# A minibinder for 50S ribosomal protein L17

The target is 50S ribosomal protein L17 from Bacteria candidate phyla.

Target sequence: MSQRPKAPTFGRIKKRRESMVRNLVLSVILYEKVTTTITKAKAALPMLERLTHRAKTGDLAAKHYLMQRLFNNELLVKKLIKEIAPRYAKKTGGYLRVIKLKPRVGDNAALARIEYV

Starting binder: SEEEEHERAFEALDAEFEELLRRLEALAAAGSREAASILRHLRRDRGSFEAFRRGGKPSLLFAGEGPESPAELVIERRRTVLRLVRDFVEEKEA

Computed backbone of the complex, before any changes:
Amino acid sequence: MSQRPKAPTFGRIKKRRESMVRNLVLSVILYEKVTTTITKAKAALPMLERLTHRAKTGDLAAKHYLMQRLFNNELLVKKLIKEIAPRYAKKTGGYLRVIKLKPRVGDNAALARIEYV
Amino acid sequence: SEEEEHERAFEALDAEFEELLRRLEALAAAGSREAASILRHLRRDRGSFEAFRRGGKPSLLFAGEGPESPAELVIERRRTVLRLVRDFVEEKEA
Repeated sequence: MSQRPKAPTFGRIKKRRESMVRNLVLSVILYEKVTTTITKAKAALPMLERLTHRAKTGDLAAKHYLMQRLFNNELLVKKLIKEIAPRYAKKTGGYLRVIKLKPRVGDNAALARIEYV
Repeated sequence: SEEEEHERAFEALDAEFEELLRRLEALAAAGSREAASILRHLRRDRGSFEAFRRGGKPSLLFAGEGPESPAELVIERRRTVLRLVRDFVEEKEA
């Protein structure tokens, strides 16, 4: 158990950021096109690219890696390996794009759509 | 009307969700670890969809985003989840 205020604060900030990125990554794999803030989309993009690239081999090592990174979500790991990754067999990157959108009325949030290409 | 069509779509999706839960429960009882894992995820997200239908903010069915979603988007996302579950169930039952 941490005895220092800085350690709990650091752990909470990292855990919260990881949770937001994790949730967006799962949503993009599931729905393939998601509207979110530009900051969240940019944060999730590298992980999505890495996971999609890793899914292309489809072997047991890839499945274990994806299960760990996607928190044992069997449906999404299967979708990524069997449905999404095969679309990109001839690419070595660039599986997703982030498109800046007009801000929402009322709160000026900088919106983006992150989607598979 | 569109509202009546959306309500019928929600009702159909709820019926399919419960049917697939029952089939997943049978697969898990027969020893499928994957079915048990999927059940855990779906049970965690069950209340999120019900809250949305009553005008609440959709929480996460596997991880949704955004403060508001039109009914068509919510219906489409639910269909996507249920299609994946159905594909899994049919594969394991075959």

All structures and binding outcomes here come from computation rather than measurement.

## The binder's loop and helix 3

In the binder's loop, Glu65 forms a salt bridge with target Lys40. What does aspartate in place of Glu65 do?

Result: Predicted affinity is about unchanged, so the starting binder remains the parent sequence. The shorter Asp65 loses the bridge and only grazes target Thr35, suggesting that this ion pair contributes little.

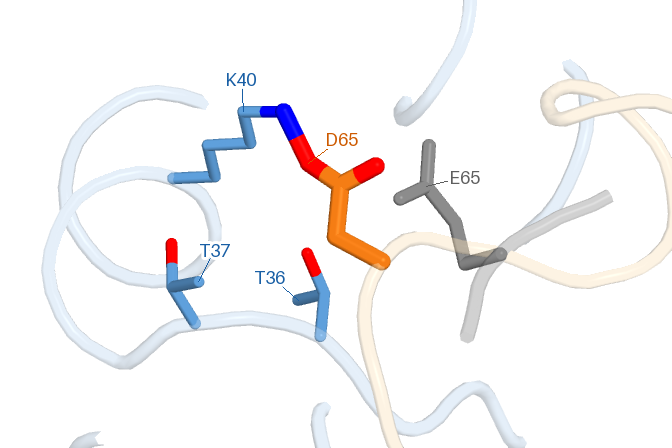
Aspartate in place of Glu65 near target Thr36, Thr37 and Lys40, with the old side chain gray, the new one orange and target residues blue. In every panel, a dashed line is a polar contact in that particular model; the text follows the consensus of the predictions, so the two can differ.

Binder Arg83, in helix 3, pairs with target Glu83 but also lies near the like-charged target Lys79. How does asparagine in place of Arg83 fare?

Result: The variant scores far below the parent sequence, has no reliable pose and is dropped. The lost salt bridge probably outweighs any relief from repulsion.

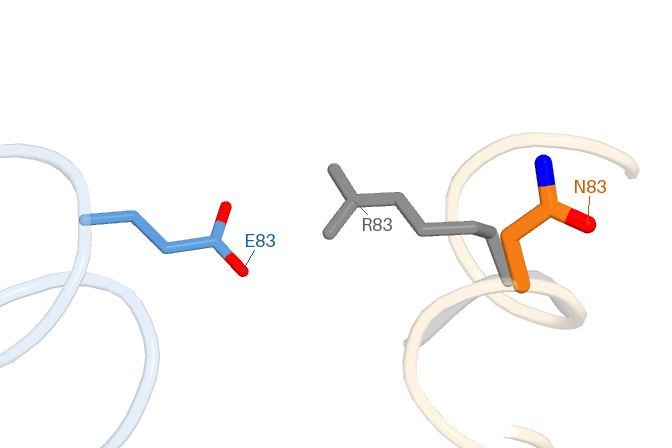
Asparagine in place of Arg83, with target Glu83.

## The helices around target Leu75

His41, in the binder's helix 2, rests against target Asn73. What follows from phenylalanine in place of His41?

Result: Predicted affinity increases, and this variant becomes the parent sequence. Phe41 contacts target Leu75, a nonpolar partner that likely suits a hydrophobic ring better than a polar imidazole.

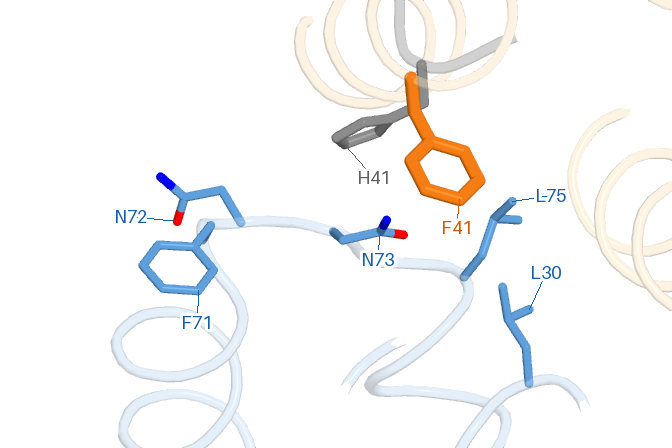
Phenylalanine in place of His41, with target Leu30, Asn73 and Leu75.

Binder Ile38 and Phe41 touch target Leu75, while in helix 3 Leu84 meets target Lys79 and Glu91 pairs with target Lys78. What about phenylalanine in place of Ile38, leucine in place of Phe41, lysine in place of Leu84 and threonine in place of Glu91?

Result: This variant is predicted to bind far worse, with no dependable pose, and is discarded. A positive charge facing target Lys79 and a lost salt bridge are plausible causes, though neither is isolated.

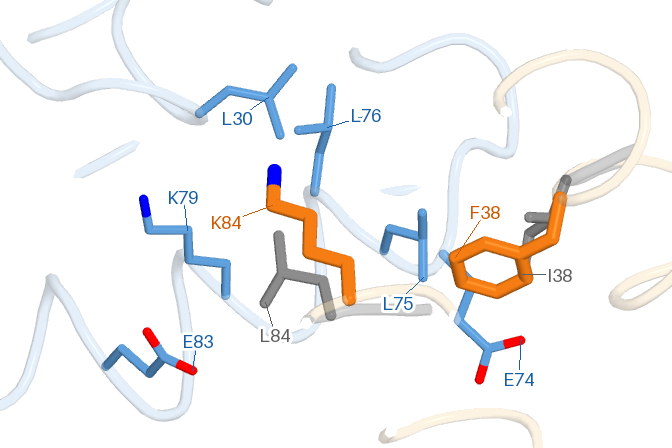
Lysine in place of Leu84 and phenylalanine in place of Ile38, with target Glu74, Leu75 and Lys79.

Binder Glu65 now shares a backbone hydrogen bond with target Thr35, while nearby Pro67 has no lasting contact. What happens with lysine in place of Glu65 and alanine in place of Pro67?

Result: Predicted affinity decreases, and the parent sequence stays. The pose moves, and neither new residue holds the target. Reversing the charge near a basic surface, or loosening the loop by removing proline, could be responsible.

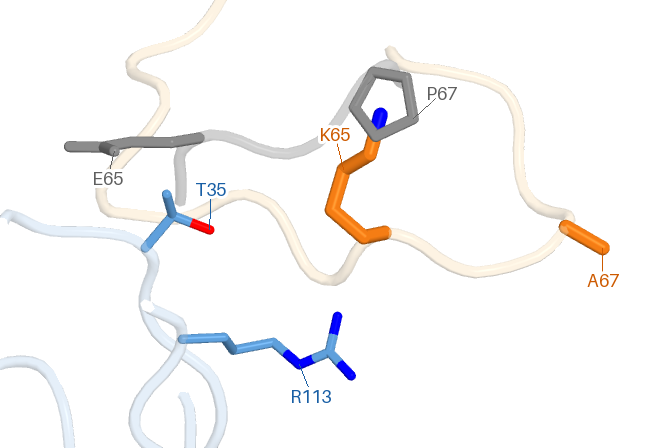
Lysine in place of Glu65 and alanine in place of Pro67, with target Thr35 and Arg113.

Binder Ile38 leans on target Leu75, and the loop's Ser59 makes no stable contact. How do tyrosine in place of Ile38 and glutamate in place of Ser59 compare?

Result: The variant is superior by the score and becomes the parent sequence. Tyr38 covers both target Glu74 and Leu75, whereas Glu59 stays free. Binder Glu34 gains a salt bridge to target Lys78, Phe41 reaches target Leu30, and Phe62 meets target Ser27. The broad ring may seat helix 2 better, although the two changes are not separated here.

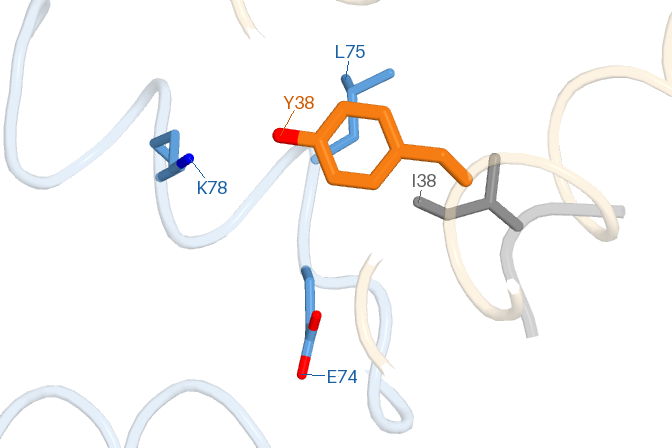
Tyrosine in place of Ile38, with target Glu74, Leu75 and Lys78.

Binder Glu34 pairs with target Lys78 beside target Glu74. In helix 3, Arg77 contacts target Tyr31, Thr80 brushes target Leu30 and Lys79, and Val81 meets target Leu30. What comes of lysine in place of Glu34, tryptophan in place of Arg77, leucine in place of Thr80 and leucine in place of Val81?

Result: Predicted affinity decreases sharply, and none is kept. In a shifted pose, all three new hydrophobic residues contact target Leu75, while Tyr38 loses its hold and Lys34 approaches the like-charged target Lys82. Helix 3 seems to displace helix 2 from its patch.

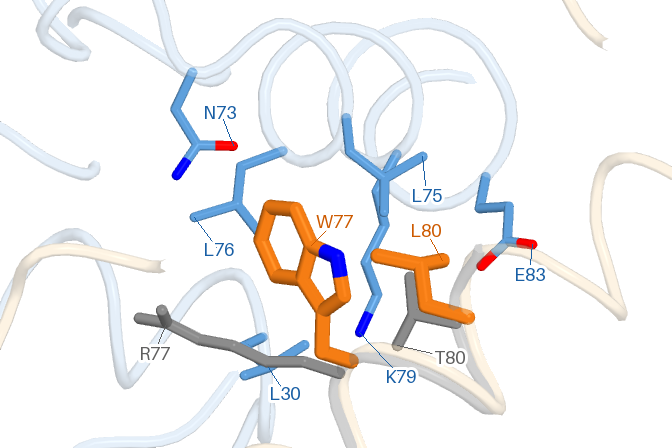
Tryptophan in place of Arg77 and leucine in place of Thr80, with target Leu30, Leu75 and Lys79.

## The loop and the end of helix 2

Leu60, in the binder's loop, only skims target Tyr31 at this stage. What is the effect of glycine in place of Leu60?

Result: The variant scores level with the parent sequence and is not adopted. Gly60 makes no steady contact, and binder Leu61 meets target Ser27 as Phe62 leaves it. The loop appears able to trade one light contact for another.

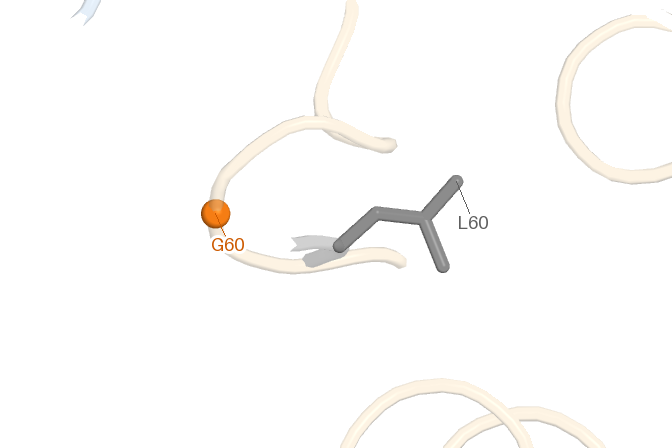
Glycine in place of Leu60.

Binder Lys57 has no regular partner, and Pro67 lightly touches target Thr35 and Leu111. What about aspartate in place of Lys57 and aspartate in place of Pro67?

Result: Predicted affinity holds about steady, so the parent sequence stands. Neither aspartate engages the target. The pose shifts and binder Phe62 moves from target Leu26 and Ser27 to Thr35 and Leu111, again suggesting an adaptable loop.

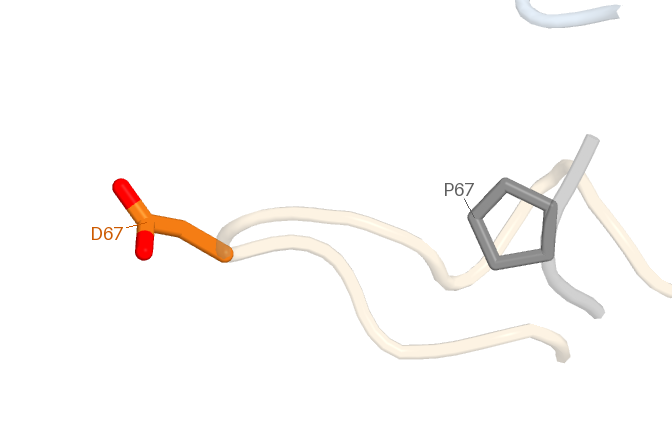
Aspartate in place of Pro67.

Binder Asp45 and Arg54, in helix 2, and Lys57 lack steady contacts. Phe62 lies against target Leu26 and Ser27, with a backbone hydrogen bond to the latter. What follows from methionine in place of Asp45, asparagine in place of Arg54, aspartate in place of Lys57 and leucine in place of Phe62?

Result: The variant is predicted to bind far better, and all four changes enter the parent sequence. Of the new residues only Met45 touches the target, faintly, at Tyr31. Binder Glu65 switches its salt bridge from target Lys40 to Arg104. The loop may settle more favorably, but these contacts do not explain so large a gain, and no single change can be credited.

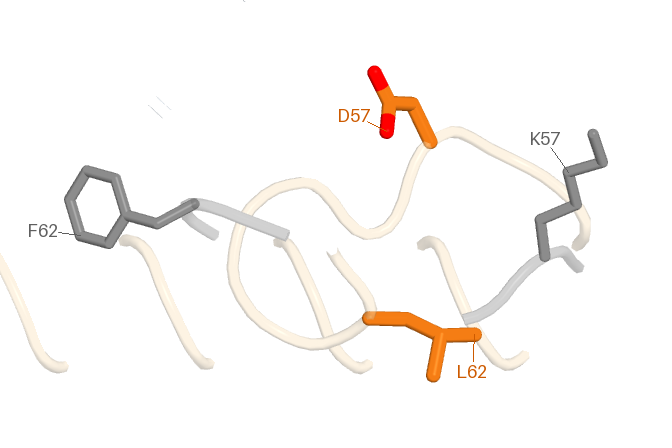
Leucine in place of Phe62 and aspartate in place of Lys57.

## The aromatic pair and the loop contacts

Binder Tyr38 covers target Glu74 and Leu75, and Glu91 pairs with target Lys78. Leu60 now contacts target Asn23 and Leu26 and makes a backbone hydrogen bond to target Tyr31, which Leu61 grazes. How do asparagine in place of Tyr38, isoleucine in place of Leu60, alanine in place of Leu61 and phenylalanine in place of Glu91 fare?

Result: The variant is far inferior by the score, yields no trustworthy pose and is set aside. Losing the ring and the salt bridge could each contribute.

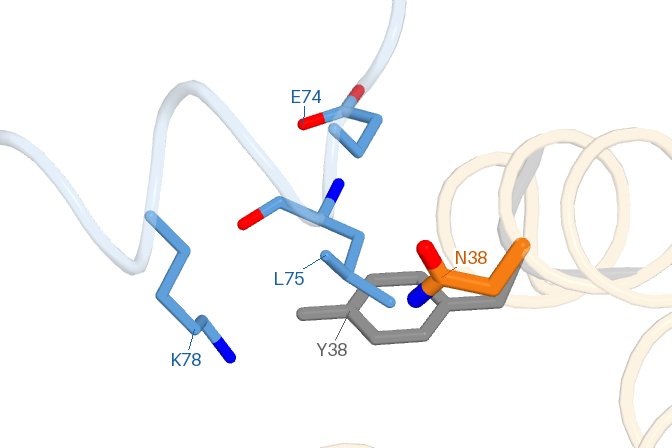
Asparagine in place of Tyr38, with target Glu74, Leu75 and Lys78.

Binder Phe41 now spans target Leu30, Asn73 and Leu75. What does histidine in place of Phe41 do?

Result: Predicted affinity decreases steeply, so phenylalanine stays. His41 keeps only target Asn73, and the bridge from binder Glu65 to target Arg104 disappears. This agrees with the earlier exchange and suggests that the two target leucines need a nonpolar partner.

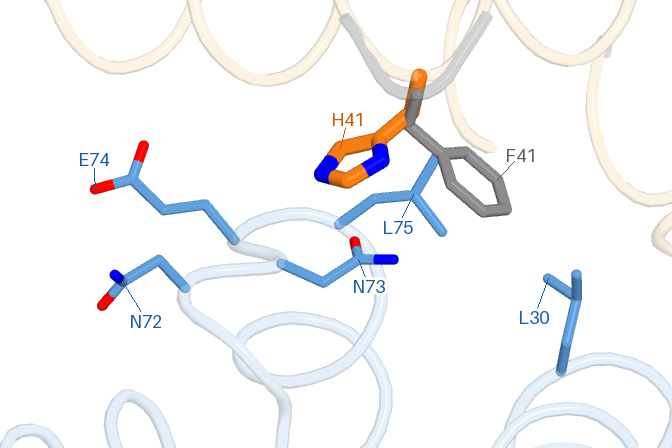
Histidine in place of Phe41, with target Leu30, Asn73 and Leu75.

Binder Phe41 and Leu60 make the contacts just described, while Ala63 and Gly64 skim the target around Val34. What happens with methionine in place of Phe41, arginine in place of Leu60, isoleucine in place of Ala63 and alanine in place of Gly64?

Result: This variant scores far below the parent sequence and is dropped. Met41 hardly reaches target Leu75, Ala64 brushes target Thr35, and Arg60 and Ile63 come free. The pose shifts, and binder Ser37 loses its hydrogen bonds to the backbone of target Asn72 and Glu74. Helix and loop probably both lose their fit.

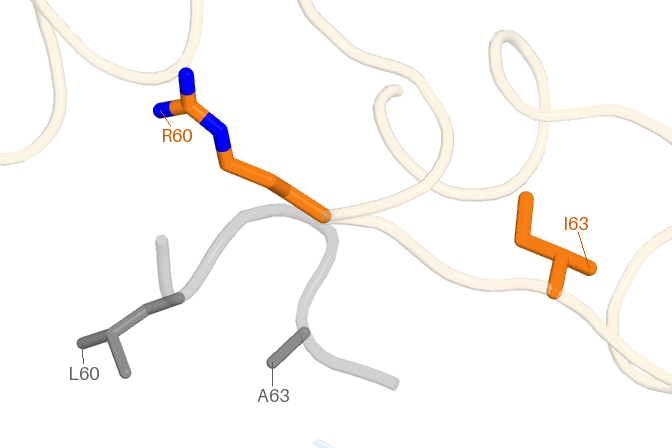
Arginine in place of Leu60 and isoleucine in place of Ala63.

Binder Glu65 bonds backbone to backbone with target Thr35, pairs with target Arg104 and touches target Leu111. What about methionine in place of Glu65?

Result: The variant is predicted to bind worse and is not kept. Met65 holds none of these partners, and binder Ser37 and Leu60 lose hydrogen bonds. With aspartate tolerated earlier, a negative charge here seems helpful.

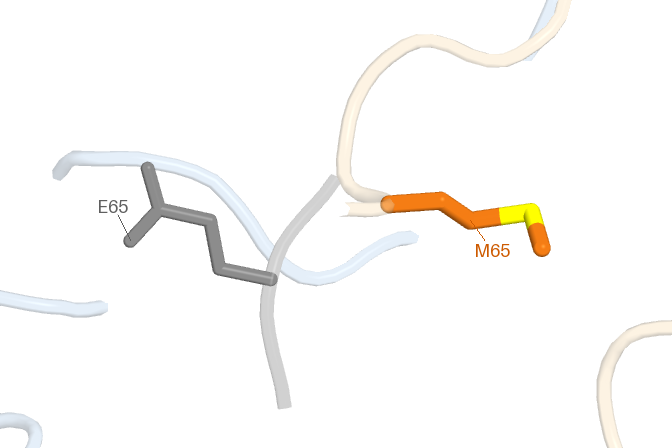
Methionine in place of Glu65.

## The rim and center of the interface

Binder Glu34 and Glu91 both pair with target Lys78, Arg77 rests on target Tyr31, and Ala63 lightly meets target Asn23, Ser27 and Val34. What comes of lysine in place of Glu34, glycine in place of Ala63, glutamate in place of Arg77 and arginine in place of Glu91?

Result: Predicted affinity decreases greatly, no convincing pose emerges, and the parent sequence stays. Turning both partners of target Lys78 positive likely replaces attraction with repulsion, though the other changes may matter too.

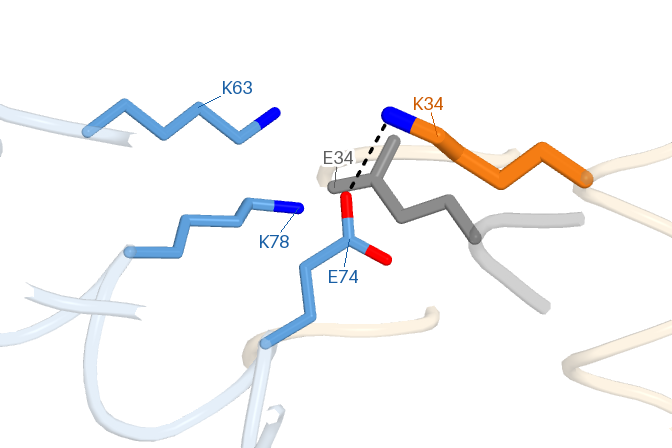
Lysine in place of Glu34, with target Lys63, Glu74 and Lys78.

Binder Phe41 and Glu65 hold their established partners, Arg44 in helix 2 grazes target Asn23 and Leu26, and Leu84 contacts target Leu75 and Lys79. How do tryptophan in place of Phe41, lysine in place of Arg44, asparagine in place of Glu65 and methionine in place of Leu84 compare?

Result: The variant is far inferior by the score and is discarded. Trp41 retains both target leucines, Asn65 hydrogen-bonds to target Arg104, Met84 meets target Leu30 and Lys79, and Lys44 is free. Yet the pose moves and binder Ser37 loses its hydrogen bonds, perhaps because the larger ring pushes helix 2 out of position.

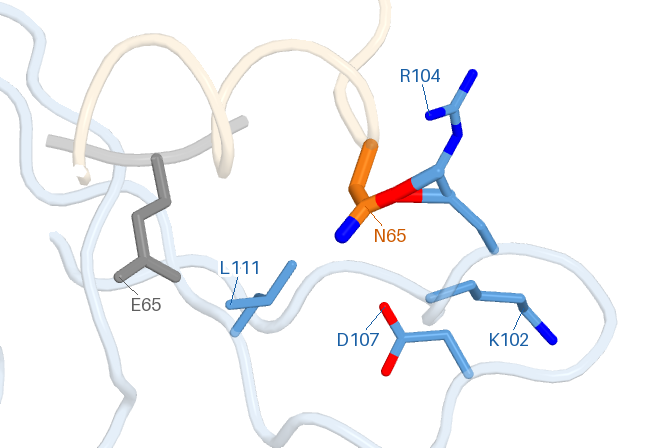
Asparagine in place of Glu65, with target Arg104 and Leu111.

Binder Leu84 sits against target Leu75 and Lys79, and Glu91 bridges to target Lys78. What follows from phenylalanine in place of Leu84 and phenylalanine in place of Glu91?

Result: The variant is predicted to bind much worse, so neither is retained. Phe84 keeps the old partners and adds target Glu83, but Phe91 finds none, and binder Leu60 loses its hydrogen bond. The extra bulk apparently cannot repay the lost salt bridge, and may itself crowd the site.

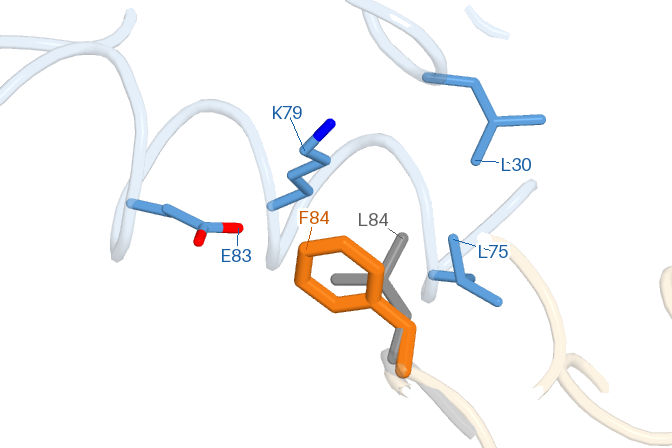
Phenylalanine in place of Leu84, with target Leu75, Lys79 and Glu83.

Binder Leu60 contacts target Asn23, Leu26 and, through its backbone, Tyr31. What is the effect of arginine in place of Leu60 alone?

Result: It scores below the parent sequence, and leucine stays. Arg60 merely brushes target Asn23, and binder Glu65 loses its bond to target Thr35. Glycine was tolerated when this position was scarcely engaged, so the cost may reflect either the newer loop arrangement or the added charge.

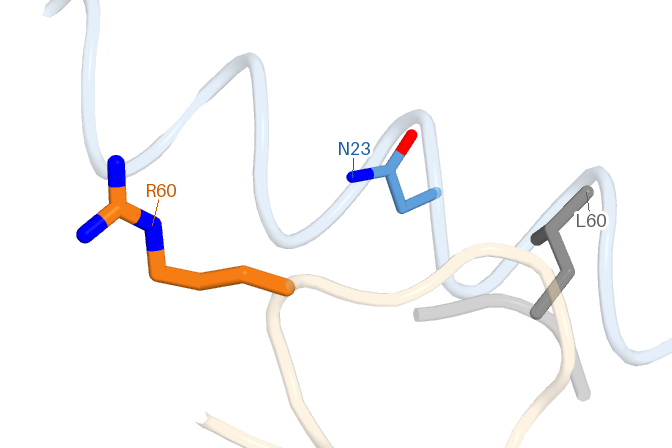
Arginine in place of Leu60, with target Asn23.

Binder Tyr38 lies across target Glu74 and Leu75. What does isoleucine in place of Tyr38 do?

Result: Predicted affinity decreases sharply, and tyrosine stays. Ile38 keeps only target Leu75, binder Glu34 loses target Lys78, and Ser37 loses target Glu74. This isolates the value of tyrosine, which seems to position its neighbors as well as cover more surface.

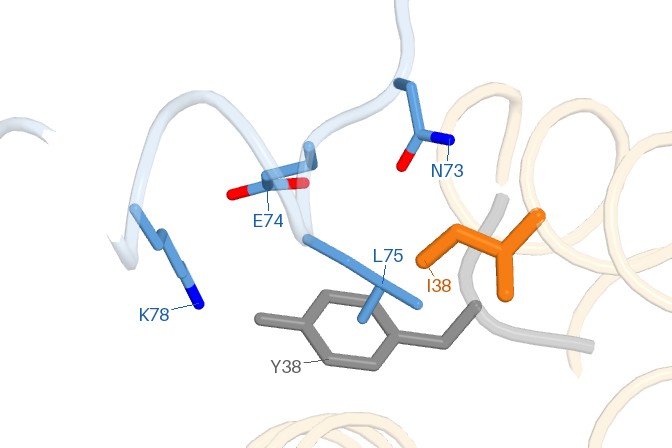
Isoleucine in place of Tyr38, with target Glu74, Leu75 and Lys78.

## What this target wants

The best design carries Tyr38, Phe41, Met45, Asn54, Asp57, Glu59 and Leu62. It scores far above the starting binder, and its interface is predicted with confidence.

Final binder: SEEEEHERAFEALDAEFEELLRRLEALAAAGSREAASYLRFLRRMRGSFEAFRNGGDPELLLAGEGPESPAELVIERRRTVLRLVRDFVEEKEA

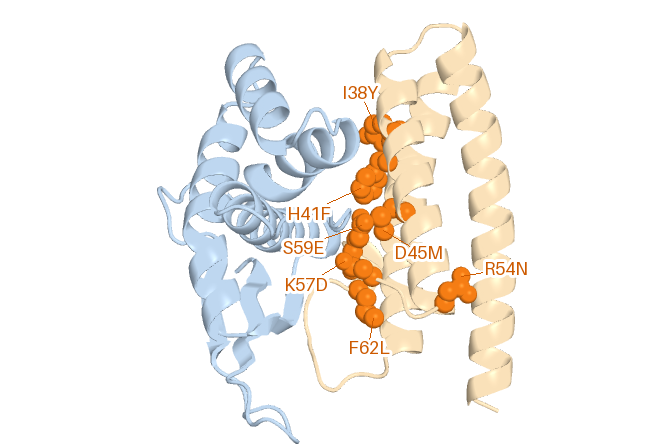
The final complex, with the target pale blue, the binder pale orange and side chains that differ from the start as orange spheres.

The predictions favor tyrosine at binder position 38 and phenylalanine at 41, covering target Leu30, Glu74 and Leu75. Binder Val81 and Leu84 complete this largely nonpolar patch, Ser37 bonds to the adjacent target backbone, and Arg77 and Thr80 rest on target Tyr31.

Around that center, they favor complementary charges: arginine at binder position 83 for target Glu83, and an acid at 65 for target Arg104. Glutamates at 34 and 91 suit target Lys78, though these were only changed alongside other positions. In the final loop, leucine at 60 is preferred to arginine.

The predictions argue against a smaller residue at 38, a polar ring at 41 and positive charges facing the target's lysines. Added bulk on helix 3 also appears only in variants that score far lower, even where it makes new contacts.